Designing a minibinder against an LprI-like protein

The target is a lysozyme inhibitor LprI-like N-terminal domain-containing protein from Synechococcales, possibly a single domain of it.

Target sequence: MRASVSLPLVLAASLWSLQPLPTRASEVCSSTKSTVEETGCVIAALKAMDQRLEQALEAVALEARAVPSEVFQTLWRDNLTGFYKTSADPVDQAAAFRNERRKVCAYAKSVAFQGTGYGIFTTRCELALTQTLLDQLKP

Starting binder sequence: MEEELKEMSEDAREFLKEALEELKEFIEEYEEKGEDIENAVFIFENDNGVLIRIEVDKYGVVVNVFDEPDDSIEVLFMEQDEVKEVIKLLEQ

Computed backbone of the complex, before any changes:
Amino acid sequence: MRASVSLPLVLAASLWSLQPLPTRASEVCSSTKSTVEETGCVIAALKAMDQRLEQALEAVALEARAVPSEVFQTLWRDNLTGFYKTSADPVDQAAAFRNERRKVCAYAKSVAFQGTGYGIFTTRCELALTQTLLDQLKP
Amino acid sequence: MEEELKEMSEDAREFLKEALEELKEFIEEYEEKGEDIENAVFIFENDNGVLIRIEVDKYGVVVNVFDEPDDSIEVLFMEQDEVKEVIKLLEQ
């Protein structure tokens, strides 16, 4: 047996003590040095988060398709498309969310339209809403 | 980028292309001198009520497009060296 294994609990505890990174939109890109840099940083962060959202929605569809019940398969699609009037396709669902998110955040931050930094405020709003949805999509 | 450009009106896309062509010449002038752009702002307005505001520095380029007739507002970010490629996208 290797003597280097004498600290396994300490190493495991260190790994388990990892803290979630801050998820607040106001904390993303806080160390930037100009309005241009901040805008670019928040836009890039949103694009990365949109990829995560689509993957998470795809996982929902995969879980649903794995259920071995034809009754459930019909119910799942019919409730989504018929009752809730939404898409059963995760790609279409992600696109619809991004479109409505943009509209709502533009309205919510619309006072900023007189300034050159308005895109920062609207994009941070979108980051926050998207993170909230991602949190709901975790098992 | 391509998704944002597709959402723009034809008038706004053509006007943005013209504005970016002027920006490209400005960037190239500073590149030839070996100087960093510290902070520059460009404001363009066409006859149809499209207003384009461009901010550029060493970190990149932010483009704000206010298209009053189309009732739309866009915010775009690109690197200085991407300006040529965005112009090509607008030619499609």
């Amino acid at each position: 047996m290797r003597a280097s294994v004498s600290l396994p609990l300490v190493l495991a505890a260190s790994l388990w003590s990892l803290q979630p990174l801050p998820t607040r939109a106001s904390e993303v890109c806080s160390s930037t040095k100009s309005t241009v840099e901040e805008t670019g940083c928040v836009i890039a962060a949103l694009k990365a988060m949109d990829q995560r959202l689509e993957q998470a929605l795809e996982a929902v569809a995969l879980e649903a398709r794995a259920v071995p019940s034809e009754v459930f398969q019909t119910l799942w699609r019919d409730n989504l498309t018929g009752f809730y009037k939404t898409s059963a396709d995760p790609v279409d669902q992600a696109a619809a969310f991004r479109n409505e998110r943009r509209k709502v955040c533009a309205y919510a931050k619309s006072v900023a339209f007189q300034g050159t930094g308005y895109g920062i405020f609207t994009t941070r709003c979108e980051l926050a809403l998207t993170q909230t949805l991602l949190d709901q999509l975790k098992p | 980028m391509e998704e944002e450009l597709k959402e723009m009106s034809e008038d706004a896309r053509e006007f943005l292309k013209e504005a970016l062509e002027e920006l490209k010449e400005f960037i190239e002038e500073y590149e030839e001198k070996g100087e960093d752009i510290e902070n520059a702002v460009f404001i363009f307005e066409n006859d149809n009520g499209v207003l384009i505001r461009i901010e550029v520095d060493k970190y990149g380029v932010v483009v704000n497009v206010f298209d009053e007739p189309d009732d739309s507002i866009e915010v775009l970010f690109m690197e200085q060296d991407e300006v040529k490629e965005v112009i090509k996208l607008l030619e499609q």

All structures and binding outcomes here are computed predictions, not measurements.

1. Q: Do you think swapping the binder's E to I at position 4 and N to S at position 64 pushes predicted affinity up or down? A: Down, so the starting design remains the template, the best design so far, on which each candidate is built. Binder E4 grazes target K47, and binder N64 rests on target Y118. The shorter serine may lose that packing, but the candidate has no reliable pose, and either swap could be responsible.

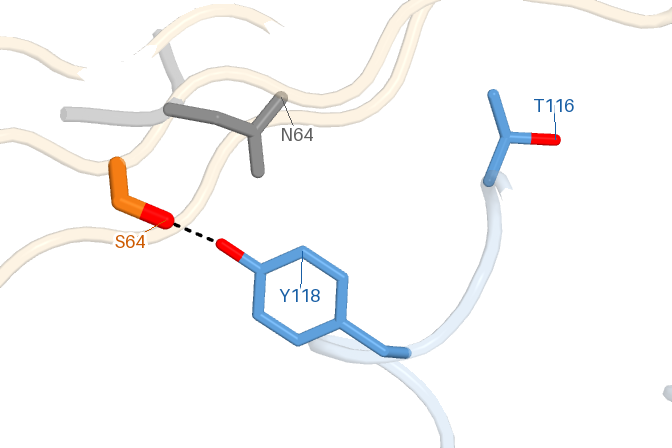
N to S at position 64 near target T116 and Y118, with the old side chain gray, the new one orange and target residues blue. Dashes in these pictures mark polar contacts in a single prediction; the description keeps to bonds found in a majority of the models.

2. Q: True or false: relative to the template, F to M at position 77 is predicted to favor binding. A: False; it is predicted to disfavor it. Binder F77, on strand 4, lies against G40 in a target helix. Glycine leaves an open surface that a flat ring probably covers better than flexible methionine.

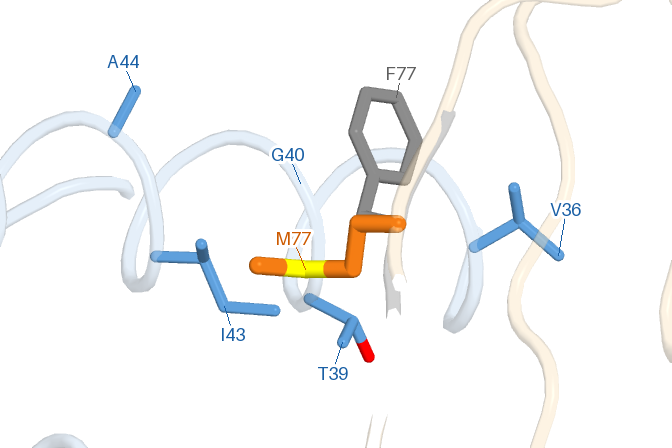
F to M at position 77, overlaid on the template's pose, near target T39, G40 and I43.

3. Q: Would D to N at position 57 change predicted binding? A: Yes, it weakens. Binder D57, on strand 2, hydrogen-bonds to target S34 and leans on target V36. Asparagine is similar in size, suggesting that the charged carboxylate makes the better partner for the serine hydroxyl.

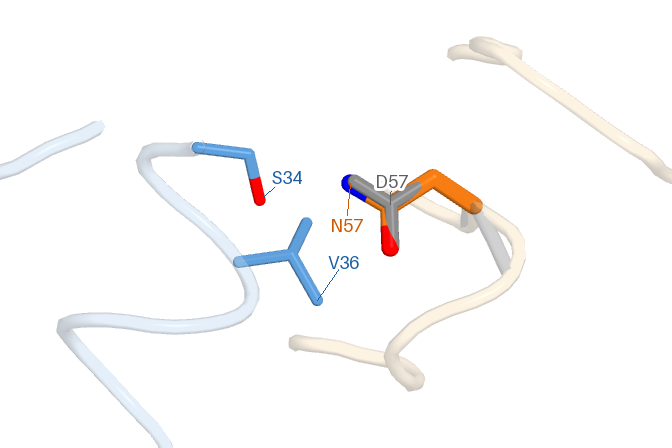
D to N at position 57, overlaid on the template's pose, near target S34 and V36.

4. Q: Which way does V to Y at position 75 push predicted affinity? A: Up, and this candidate becomes the template. Binder V75, on strand 4, touches target Y118 and G119. With tyrosine the pose shifts, and the new side chain meets target I43 and R102 and hydrogen-bonds to target E126. Its longer reach and polar tip seem to suit this partly oily, partly charged patch.

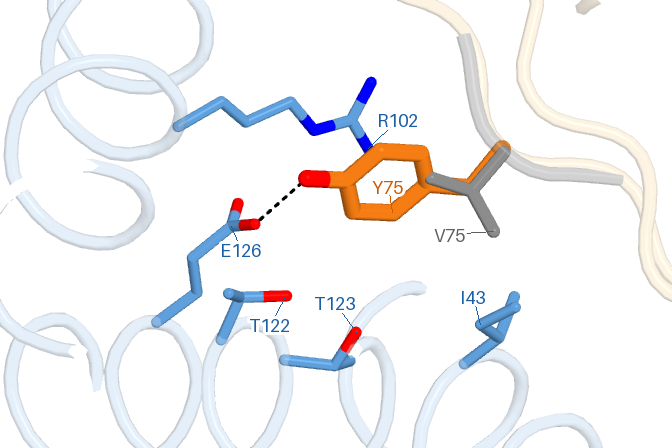
V to Y at position 75, with the old binder overlaid on the new pose, near target I43, R102 and E126.

5. Q: True or false: E to T at position 55 with D to E at position 71 favors modelled binding. A: False; modelled binding is far weaker. Binder E55, on strand 2, contacts target V36. Binder D71, on strand 4, forms a salt bridge with target K103 and a backbone hydrogen bond with target N99. Both swaps alter reach and one removes a charge, so either could spoil the fit.

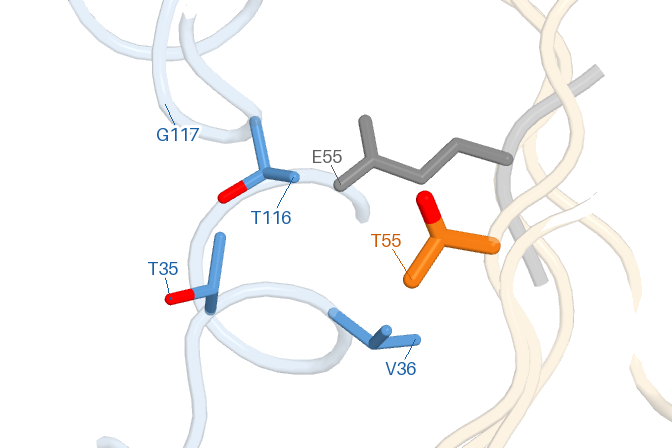
E to T at position 55 near target V36, T116 and G117.

6. Q: Would M to R at position 1 and R to K at position 53 be expected to leave the binder holding on any differently? A: Yes, far more weakly in the prediction. Binder M1 only brushes target K47, whereas binder R53, on strand 2, hydrogen-bonds to the backbone of target T116 and lies against target Y118. Lysine may fail to mimic arginine's flat tip, though that swap is not tested alone.

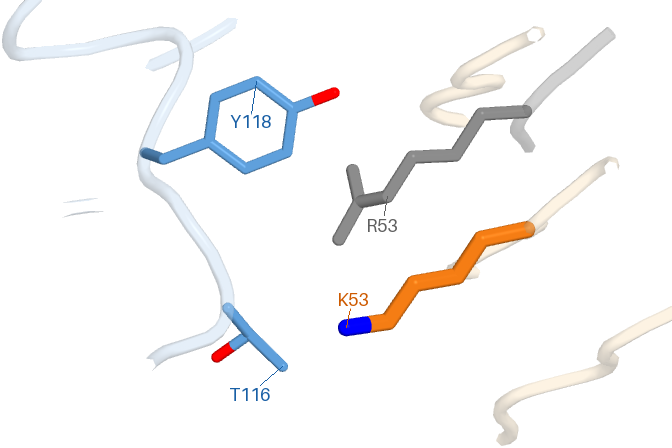
R to K at position 53 near target T116 and Y118.

7. Q: In your view, do E to F at position 4, N to Y at position 64 and P to A at position 69 raise or lower predicted affinity? A: They raise it, and all three enter the template. On strand 3, binder N64 by now only skims target Y118, while Y64 nestles against target Y118 and G119 and hydrogen-bonds to the latter's backbone. That plausibly helps, though the credit cannot be separated. Binder position 4 gives up a salt bridge with target K47, and loop position 69 has no lasting contact either way. Elsewhere, binder E55 trades target V36 for packing against target T116 and a hydrogen bond to target G117's backbone, and binder Y75 gains a hydrogen bond to target T122.

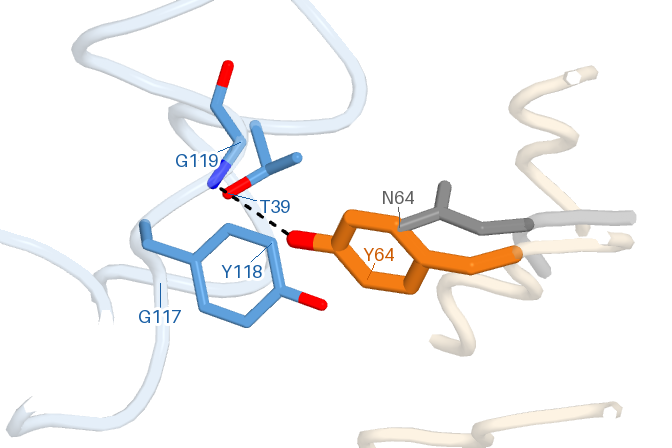
N to Y at position 64 near target G117, Y118 and G119.

8. Q: True or false: F to L at position 66 improves predicted binding. A: False; predicted binding drops sharply. Binder F66, on strand 3, hardly reaches target Y118, so its contacts do not explain the loss. The ring may support the binder's own structure.

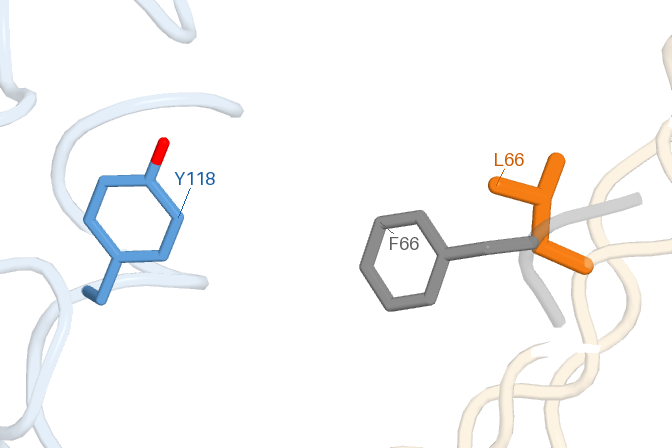
F to L at position 66 near target Y118.

9. Q: Would D to R at position 57, G to N at position 60 and Y to F at position 75 alter computed binding? A: Yes, it becomes much weaker. Arginine reverses the charge facing target S34, asparagine adds bulk near target V36, and phenylalanine lacks the hydroxyl that bonds to target T122. Any of these could contribute.

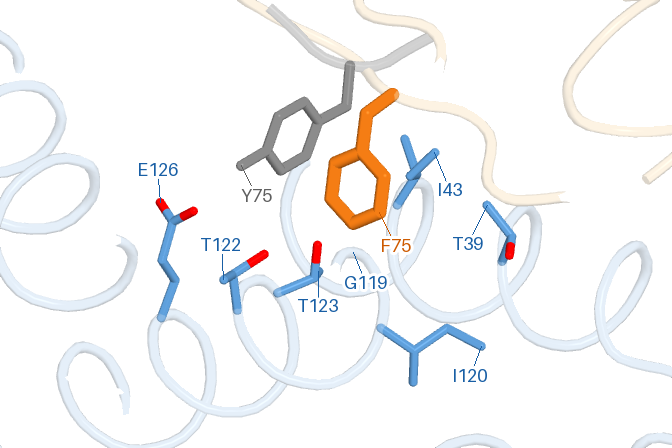
Y to F at position 75 near target I43, T122 and E126.

10. Q: Where do you expect I to T at position 43, Y to S at position 64 and Y to R at position 75 to send predicted affinity? A: Far down. The binder's I43, on strand 1, has no persistent target contact, but its two tyrosines cover target Y118, G119, I43 and R102. Losing both rings probably strips away important packing.

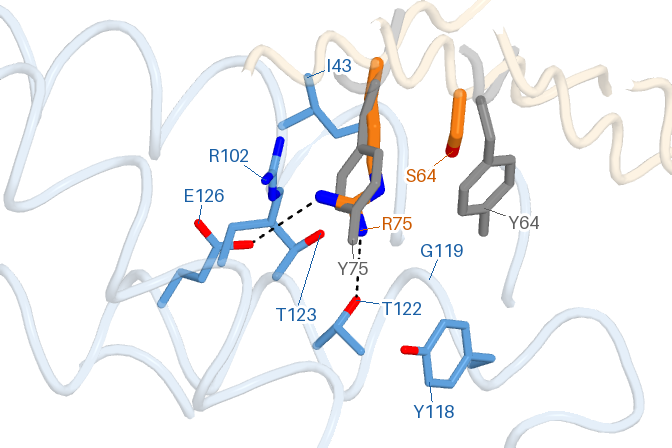
Y to R at position 75 and Y to S at position 64 near target I43, R102, Y118 and G119.

11. Q: True or false: Y to R at position 75, on its own, is predicted to favor binding. A: False; it is predicted to disfavor it greatly, so this swap alone is enough for a large loss. It removes the ring lying against target I43 and R102 and the hydroxyl bonded to target T122. Target R102 may also repel the new positive charge.

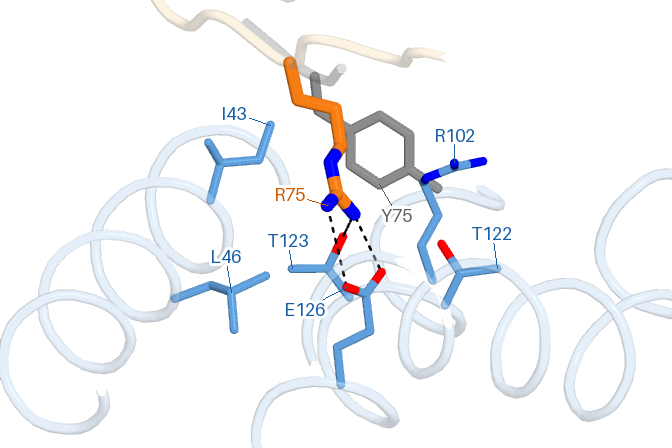
Y to R at position 75 near target I43, R102 and T122.

12. Q: Would E to I at position 55, D to Y at position 57 and I to R at position 73 make a difference to modelled binding? A: Yes, it is far weaker. The binder loses the carboxylates that hydrogen-bond to target G117 and S34. Binder I73, on strand 4, meets target R102 through packing and a backbone hydrogen bond, so arginine could set like charges side by side. The individual effects are unresolved.

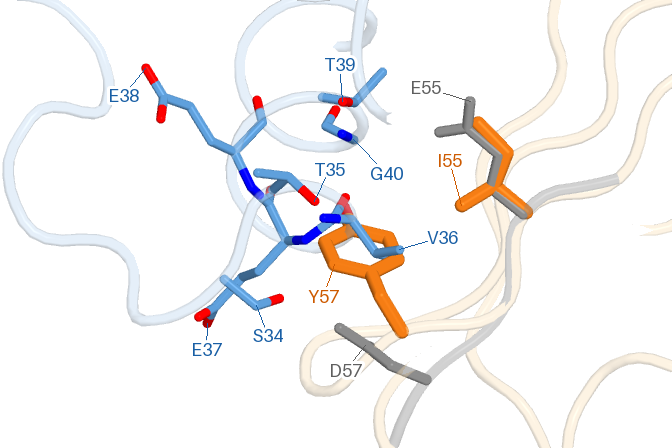
E to I at position 55 and D to Y at position 57, overlaid on the template's pose, near target S34, V36 and E37.

13. Q: Do you think N to L at position 39 and R to N at position 53 push predicted affinity up or down? A: Up, and both are carried forward. In a binder loop, L39 settles against target T116, which N39 only grazes. Binder N53 hydrogen-bonds to target Y118 in place of arginine's packing. The added nonpolar contact, the new bond or both may account for the gain.

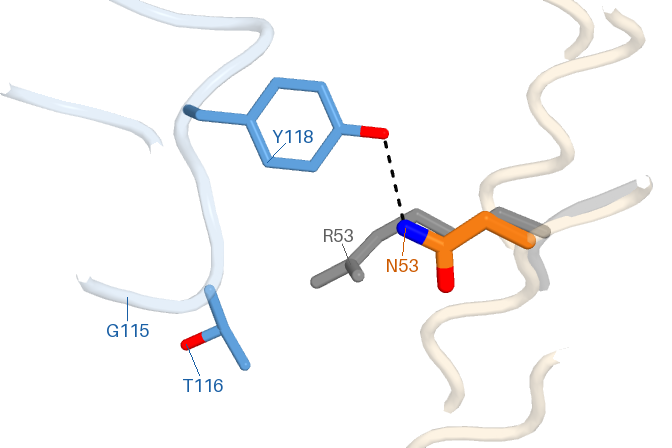
R to N at position 53 near target G115, T116 and Y118.

14. Q: True or false: V to I at position 61 favors computed binding. A: False; computed binding is about the same, and the template stays. Either residue, on binder strand 3, makes only glancing contact with target V36, so the extra carbon apparently adds little.

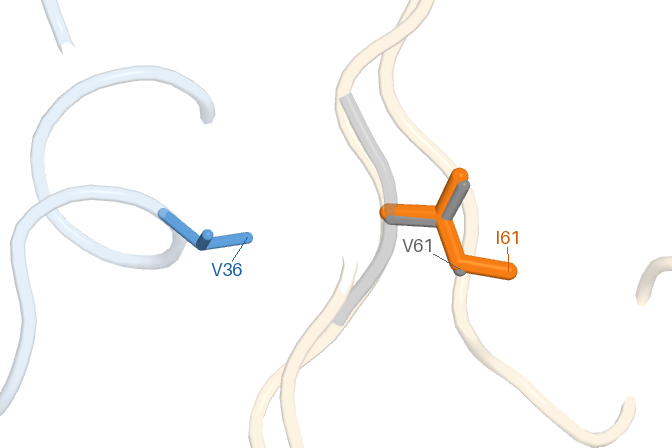
V to I at position 61 near target V36.

15. Q: Would G to V at position 60 and D to S at position 71 change predicted binding? A: Yes, it weakens greatly. Serine cannot keep binder D71's salt bridge with target K103. Binder G60 scarcely meets target V36, but valine might strain the start of strand 3. Either swap could be the cause.

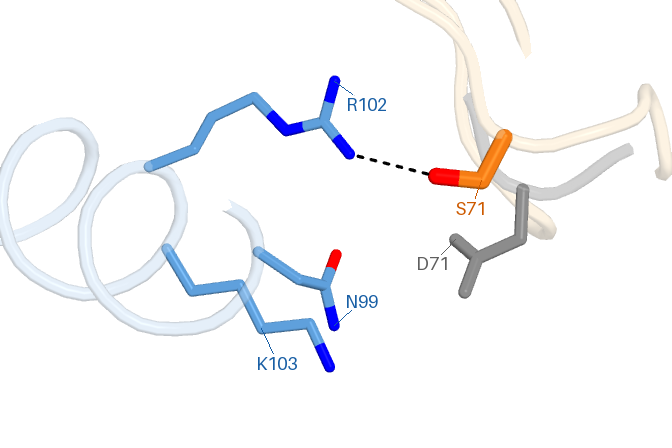
D to S at position 71 near target N99, R102 and K103.

16. Q: Which way do E to R at position 55 and Y to G at position 75 move predicted affinity? A: Steeply down. Arginine replaces the carboxylate bonded to target G117's backbone, and glycine offers no side chain to target I43, R102 or T122. Both losses plausibly matter.

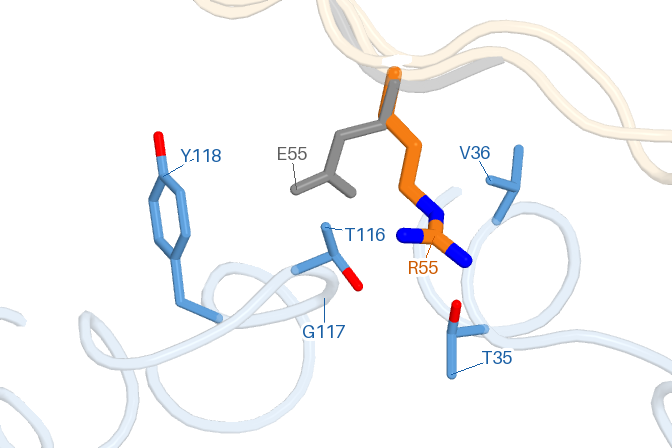
E to R at position 55, overlaid on the template's pose, near target V36, T116 and G117.

17. Q: True or false: F to E at position 4 with E to K at position 10 is predicted to favor binding. A: True, and both join the template. Binder F4, on helix 1, has no stable target contact, while the restored glutamate forms a salt bridge with target K47. That pairing is the likelier explanation, since binder position 10, on helix 2, makes no lasting contact before or after, but an indirect effect is possible.

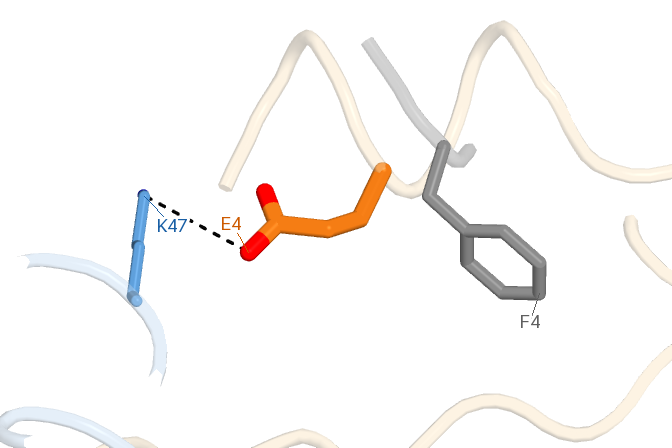
F to E at position 4 near target K47.

18. Q: Would V to S at position 41 and E to T at position 55 leave modelled binding any different? A: Yes, much weaker. Binder V41, on strand 1, just brushes target T116, while binder E55 rests on that residue and bonds to target G117's backbone. Threonine may be too short to do likewise, though serine could also unsettle the binder's sheet.

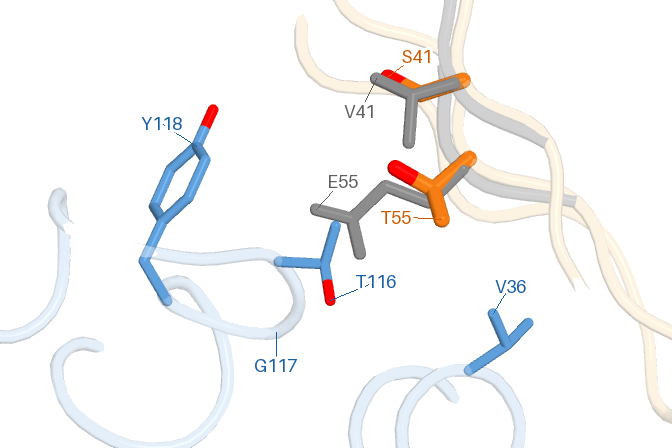
E to T at position 55 and V to S at position 41, overlaid on the template's pose, near target T116 and G117.

The best design overall is candidate 17, with a confidently modelled interface and far better predicted binding than the start. It carries K10, L39, N53, Y64, A69 and Y75, with position 4 back at its original E.

Final binder sequence: MEEELKEMSKDAREFLKEALEELKEFIEEYEEKGEDIELAVFIFENDNGVLINIEVDKYGVVVYVFDEADDSIEYLFMEQDEVKEVIKLLEQ

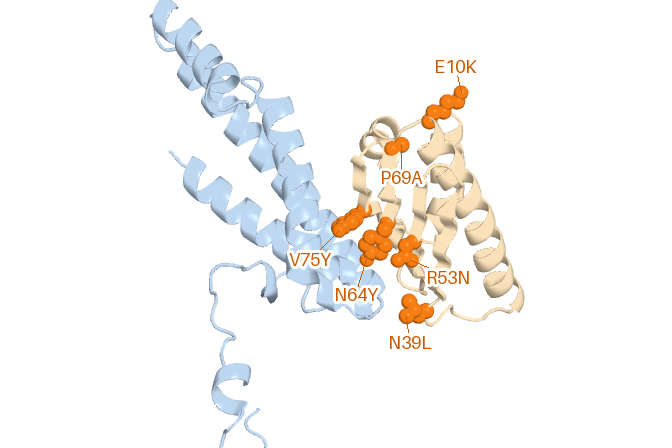
The final complex, with the target pale blue, the binder pale orange and side chains that differ from the start as orange spheres.

For this target, the predictions favor a binder sheet rich in aromatic side chains. Single swaps support tyrosine at position 75 against target I43, R102 and T122, phenylalanine at 77 over target G40, and phenylalanine at 66 despite its faint contact. Tyrosine at 64, against target Y118 and G119, is favored as part of a combined change. Binder Y59, V62 and I73 add packing, though none is tested alone.

Around these, the predictions favor well-placed acidic groups: most clearly binder D57 for target S34 and, judging from combined swaps, binder E55 for target G117's backbone, D71 for target K103 and E4 for target K47. Binder L39 and N53 together suit target T116 and Y118. The predictions argue against giving up the rings at 66, 75 and 77, neutralizing position 57, or putting arginine beside target R102. Less certainly, they also discourage replacing binder E55 or D71 and adding bulk at binder G60.